Target, a limonene-1,2-epoxide hydrolase domain-containing protein from Actinomycetes: MSAADEASVLDFFSCWETNEVDRMMTFFTPDAEYIDVPLPHREPGTEAIRAHIAGTLDGLTLKIETLHIGSTADGVILTERIDYIGVKGSDAPDVALPVMGVMEMQGGRIAVWRDYFDVGFLEAGLGISLR

Starting minibinder: MSALERLKEKVKKLRNKPTEEKIEILAKGGAELIMEGGQSLITAMIIIAAFLKDEGLADPELLKAVKKRLEKYEEEAIAKKKAEQQ

All structures and binding outcomes described here were computed, not measured.

## Step 1

I47T + A50R was predicted to stabilize the complex and became the current lead. Both positions lie on the binder's third helix. Ile47 had packed against the target's Gly59 and Val87, whereas the smaller threonine kept only Val87. Ala50 had also rested on Val87, and arginine extended that contact to the target's loop residues Ser90 and Ala92. This reach may have offset losses nearby: the binder's Phe51 and Asp54 stopped packing on Ser90, and Asp54 lost its hydrogen bond to the target's Asp91 backbone.

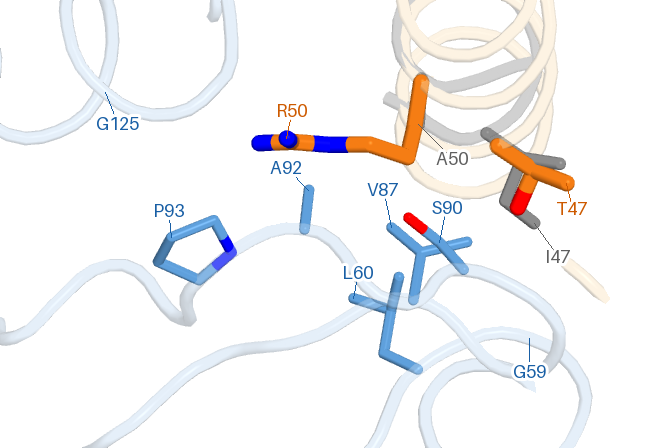
I47T + A50R near the target's Gly59, Val87, Ser90 and Ala92, with old side chains in gray, new ones in orange and target residues in blue. Only one of the repeated predictions is pictured each time, with dashes for its possible hydrogen bonds; the text counts only contacts that most of the models share.

## Step 2

R50K + D54S + K67R was expected to reduce affinity sharply. In the lead, the binder's Arg50 lay across the target's Val87, Ser90 and Ala92, Asp54 hydrogen-bonded to Ser90, and Lys67, on the fourth helix, only grazed the target's Ser129. The variant could not be placed reliably, so its contacts were unknown. Shortening two side chains facing the same loop may have been the trouble.

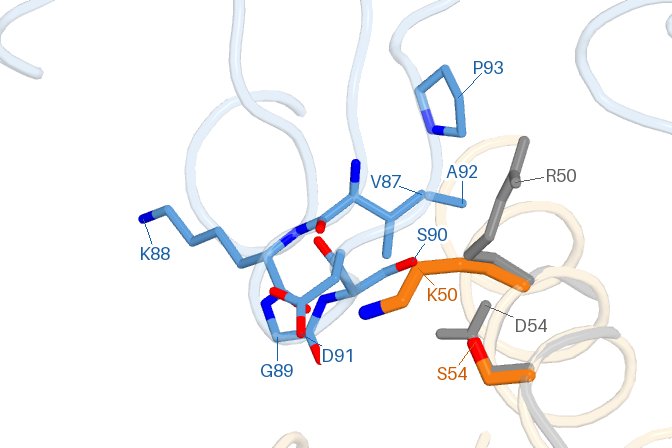
R50K + D54S overlaid on the lead's pose, beside target residues Val87 to Pro93.

## Step 3

L33N was predicted to be helpful, and it joined the current lead. On the binder's second helix, leucine and asparagine alike only skirted the target's Asp58. Elsewhere, the binder's Leu4 and Thr47 both gained packing against the target's Gly59. A polar amide may suit the neighborhood of an aspartate better than leucine does, but the new contacts suggested an indirect benefit, from the binder seating a little differently.

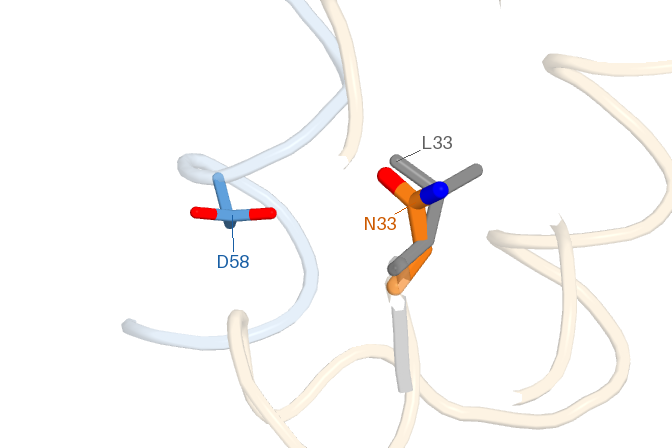
L33N beside the target's Asp58.

## Step 4

L4I + A49R was predicted to destabilize the complex severely. Leu4, on the binder's first helix, had packed on the target's Gly59 and Lys88, while isoleucine held no lasting contact. Ala49, on the third helix, had been marginal, but arginine packed on the target's Gly127 and Ile128 and hydrogen-bonded to the Gly127 backbone.

The pose moved as well. The binder's Ser40 formed hydrogen bonds with the target's Gly55 and Asp58, while the binder's Lys8 lost its bond to the target's Gly89 backbone and Gln39 let go of Asp58. The new bonds apparently did not make up for the original seating.

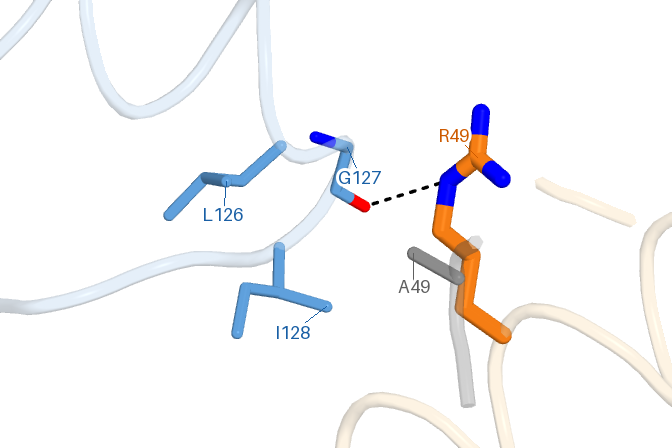
A49R against the target's Leu126, Gly127 and Ile128.

## Step 5

With F51I + D54E, affinity was expected to fall steeply. On the lead's third helix, Phe51 packed on the target's Val87 and Asp54 hydrogen-bonded to Ser90. No trustworthy pose emerged for the variant. A branched isoleucine may not fill the space of a flat aromatic ring, and glutamate carries its charge farther out, but this step could not separate the two.

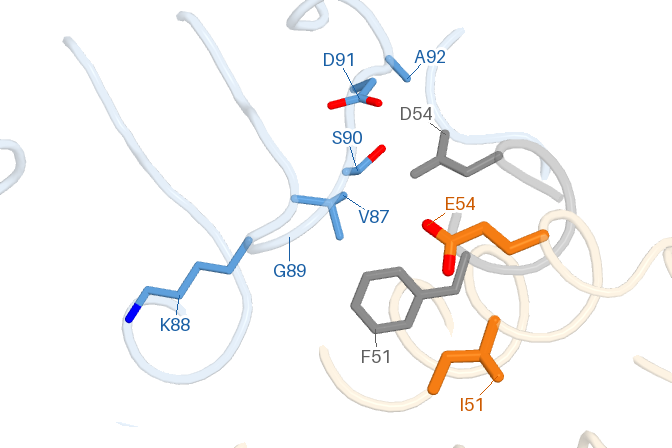
F51I + D54E near target residues Val87 to Ala92.

## Step 6

K8R + Q39G + R50K was predicted to be very harmful. The binder's Arg8 kept the lysine's hydrogen bond to the target's Gly89 backbone and added packing there. Lys50 retained the target's Val87 and Ala92 but lost Ser90. The clearest loss was in the binder loop before the third helix, where Gln39 had both hydrogen-bonded to and packed on the target's Asp58. Glycine merely brushed the target's Gly55 and may also have loosened the loop, making it a plausible suspect.

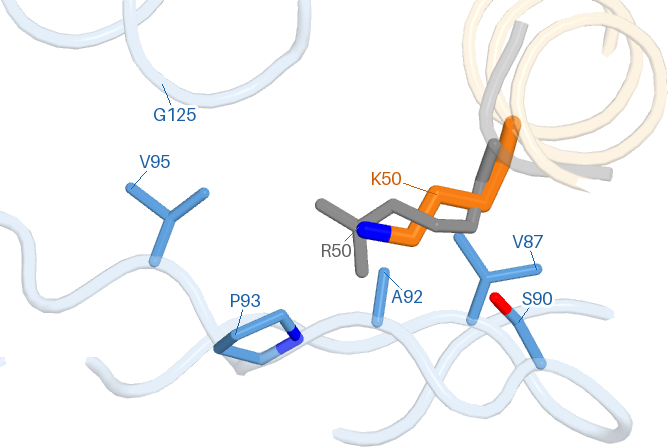
R50K near the target's Val87, Ser90 and Ala92.

## Step 7

Q39K + R50E + L63M was expected to reduce affinity. Despite its complementary charge, the binder's Lys39 hardly reached the target's Asp58, which glutamine had held. Glu50 gave up the arginine's packing, keeping only faint contact with the target's Val87 and Ser90. On the fourth helix, Met63 packed on the target's Ile128, where leucine had just grazed Gly127.

The binder shifted much as in step 4, with Ser40 engaging the target's Gly55 and Asp58 while its own Leu4 and Lys8 lost their holds. Again, this alternative seating accompanied a poorer prediction.

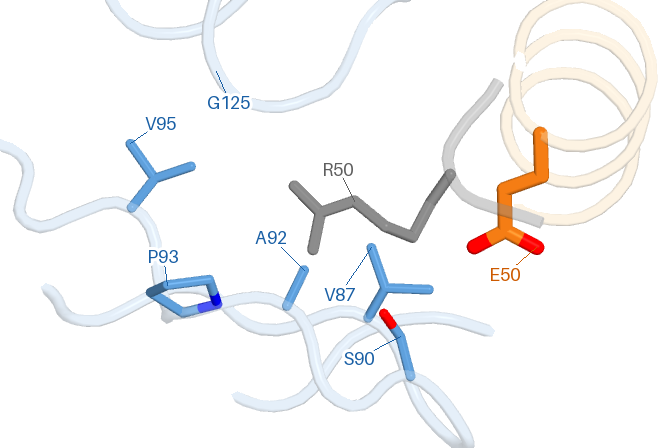
R50E near the target's Val87, Ser90 and Ala92.

## Step 8

For Q39N + I46N + F51G, the prediction was a greatly destabilized complex, with no dependable pose. The binder's Ile46 had sat among the target's Leu60, Leu126 and Ile128, a greasy patch poorly suited to asparagine. Glycine removed the Phe51 ring from the target's Val87 and probably weakened the third helix, while Asn39 had less reach than glutamine toward the target's Asp58. Any of these could have contributed.

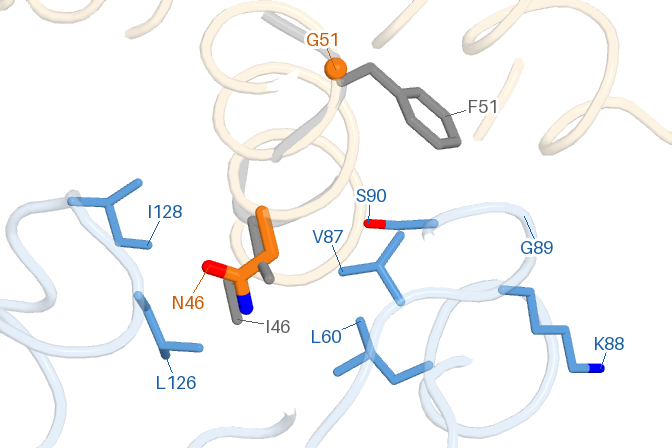
I46N + F51G overlaid on the lead's pose, near the target's Leu60, Val87, Leu126 and Ile128.

## Step 9

G38N + K67W was predicted to do considerable harm. Position 38, in the binder's loop, stayed at the fringe of the target's Ala51 and Gly55. Lys67 had only skimmed the target's Ser129 and Arg131, whereas tryptophan packed on Ser129 and Leu130. The contacts did not explain the outcome, although the loop may need backbone angles that glycine adopts most easily.

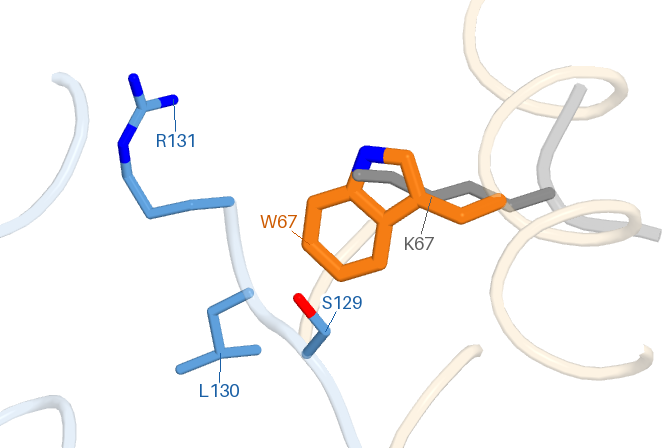
K67W beside the target's Ser129, Leu130 and Arg131.

## Step 10

V11I was predicted to be harmless but brought no gain, so it was not kept. Neither side chain at this position on the binder's first helix made persistent contact with the target, and the extra methylene seemed easily accommodated.

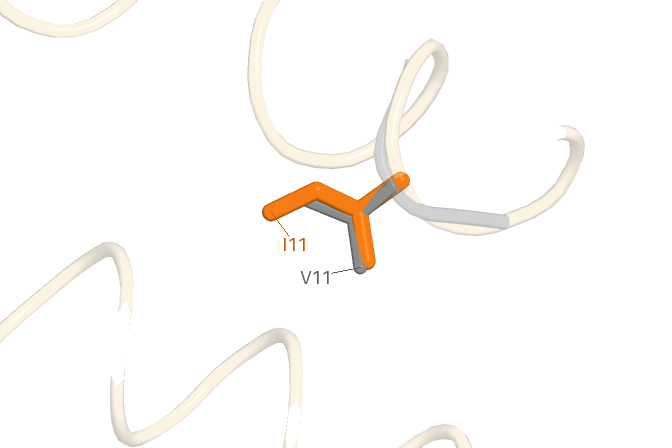
V11I, with no target residue close enough to be drawn.

## Step 11

A31V + T47V + R50A was expected to enhance affinity, and all three changes passed into the current lead. Position 31, on the binder's second helix, stayed clear of the target. Val47 packed on the target's Gly59 and Val87 as threonine had, but offered this nonpolar spot a methyl in place of a hydroxyl.

Alanine at 50 kept Val87 and released Ser90 and Ala92, while the binder's Asp54 regained its packing on Ser90 and its hydrogen bond to the target's Asp91 backbone. Arginine may therefore have been competing with Asp54 for the loop. No single change could be credited, but the arginine was evidently dispensable.

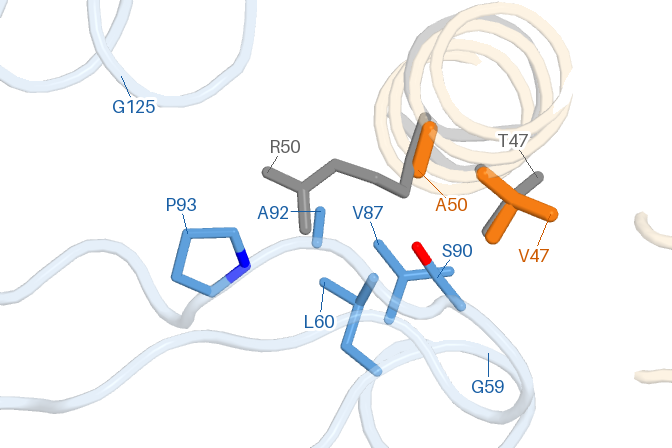
T47V + R50A near the target's Gly59, Val87, Ser90 and Ala92.

## Step 12

D54E was expected to leave affinity about the same and was set aside. The binder's Asp54 had packed on the target's Ser90 and Asp91, hydrogen-bonding to the former and to the backbone of the latter. Glutamate lost all of this and still sat near the like charge of Asp91, and the binder's Leu4 slipped off the target's Gly59. Those contacts thus seemed to matter less than they looked. The result also pointed to F51I as the likelier cause in step 5, though the lead had since changed.

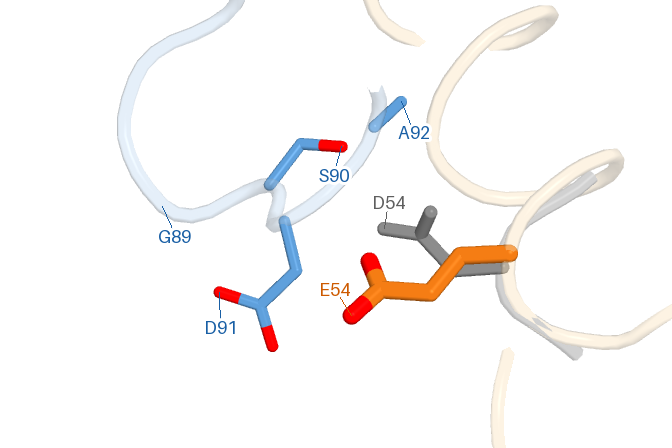
D54E beside the target's Ser90 and Asp91.

## Step 13

G38D + T43S + A50L was predicted to destabilize the complex markedly. The binder's Asp38 remained peripheral to the target's Ala51 and Gly55. On the third helix, serine lacked the Thr43 methyl and no longer packed on the target's Leu60. Leu50 added the target's Gly86 and Leu126 to the alanine's Val87 contact.

The binder's Val47 and Leu63 picked up the target's Leu60 and Ile128, respectively, but its Ile46 lost Ile128 and Gln39 stopped packing on Asp58. Leucine may have wedged the helix out of place, although losing Thr43 or Gly38 could equally have been responsible.

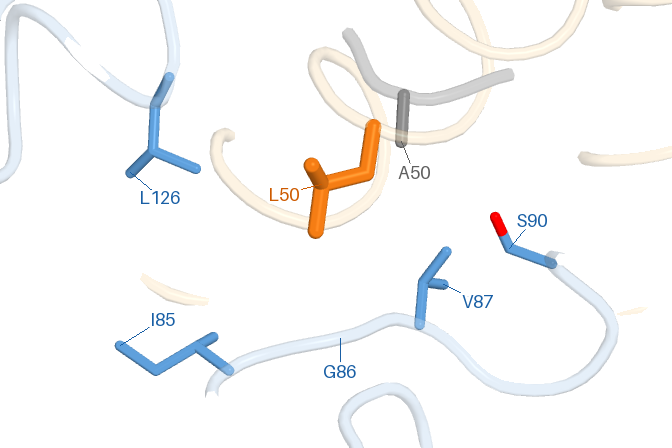
A50L among the target's Gly86, Val87 and Leu126.

## Step 14

I42M was predicted to neither stabilize nor destabilize the complex, and the lead stood. Ile42, on the binder's third helix, had only brushed target residues Ile128 to Leu130. The longer methionine packed on the target's Leu39 and Leu130, a reasonable hydrophobic match, yet this extra contact at the rim brought no evident benefit.

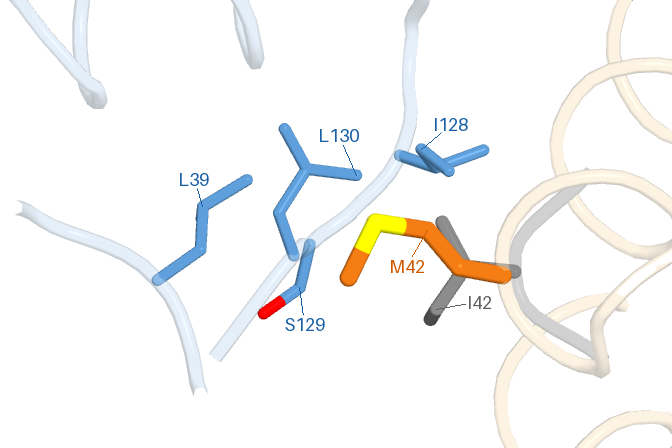
I42M near the target's Leu39, Ile128 and Leu130.

## Step 15

D54Y was predicted to be harmful. Tyrosine on the binder removed the charge repulsion with the target's Asp91, and it packed on and hydrogen-bonded to that residue, but it lost Ser90 and the bond to the Asp91 backbone. Since glutamate had lost those too without penalty, the likelier problem was a bulky ring against this loop, or the missing negative charge.

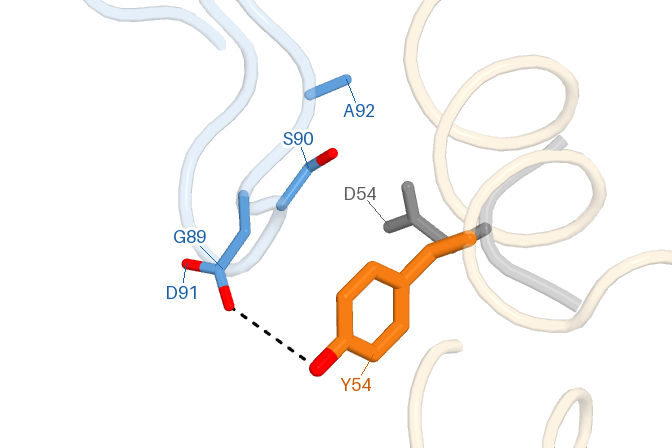
D54Y beside the target's Ser90 and Asp91.

## Step 16

With K67S, no real change in affinity was expected, and it was not adopted. The binder's lysine had lain only loosely near the target's Ser129 and Arg131, and serine made no regular contact at all. The lysine apparently contributed little to the interface.

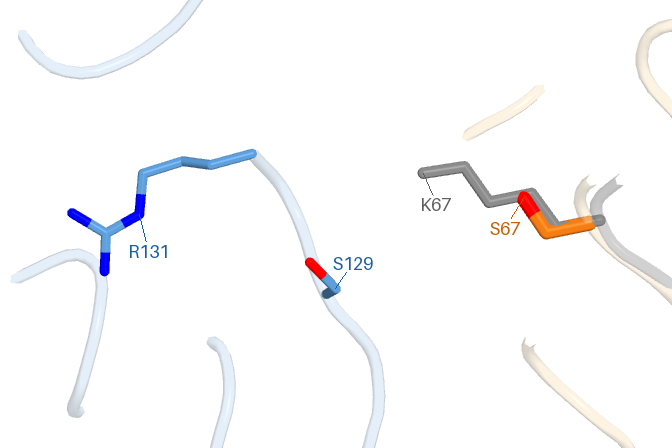
K67S near the target's Ser129 and Arg131.

## Step 17

A50S was predicted to be harmless, without improving on the current lead. The binder's serine kept the alanine's packing on the target's Val87 and added a hydrogen bond to Ser90. The bond may only have repaid the cost of taking the hydroxyl away from water.

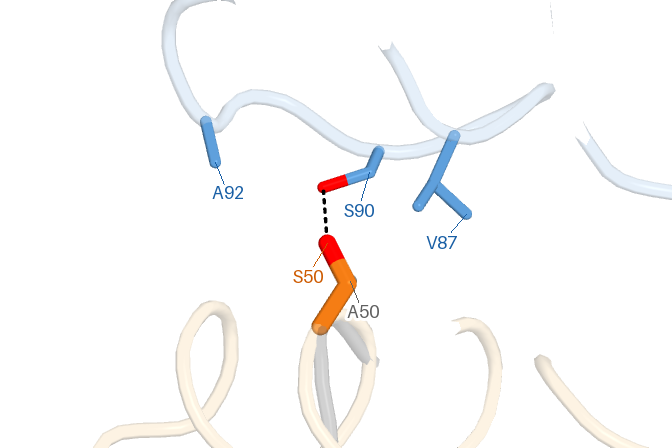
A50S near the target's Val87, Ser90 and Ala92.

## What the target wants

The best design came from step 11 and differed from the start by A31V + L33N + I47V. It was expected to have much higher affinity, and its interface was modelled with confidence.

Final minibinder: MSALERLKEKVKKLRNKPTEEKIEILAKGGVENIMEGGQSLITAMIVIAAFLKDEGLADPELLKAVKKRLEKYEEEAIAKKKAEQQ

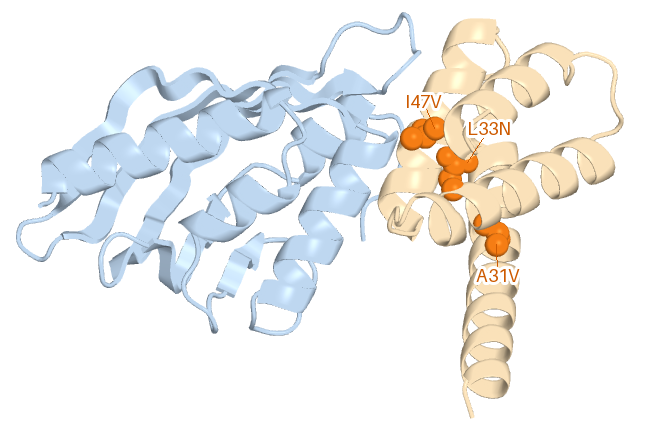
The final complex, with the target in pale blue, the binder in pale orange and side chains that differ from the start as orange spheres.

The predictions favored a third helix of closely fitting, mostly nonpolar side chains. The binder's Ile46 covered the target's Leu60, Leu126 and Ile128, Thr43 rested on Leu60, and Val47 lay on Gly59 and Val87. Beside Val87, position 50 was well served by a small residue, alanine or serine, and position 51 by phenylalanine. At the target's Ser90 and Asp91, position 54 did better with aspartate or glutamate than with tyrosine.

Around this core, the favored pose had the binder's Leu4 on the target's Gly59 and Lys88, Lys8 bonded to the Gly89 backbone, and Gln39 bonded to Asp58. Asparagine was preferred to leucine at binder position 33, also near Asp58.

The predictions argued against changes that shift this pose. Every variant replacing the binder's Gly38, Gln39 or Phe51 also fared worse, though always alongside other changes. Extra contacts with the target's Gly127 to Leu130 never came with an improvement, so the modelled advantage seemed to lie in fitting the central patch well.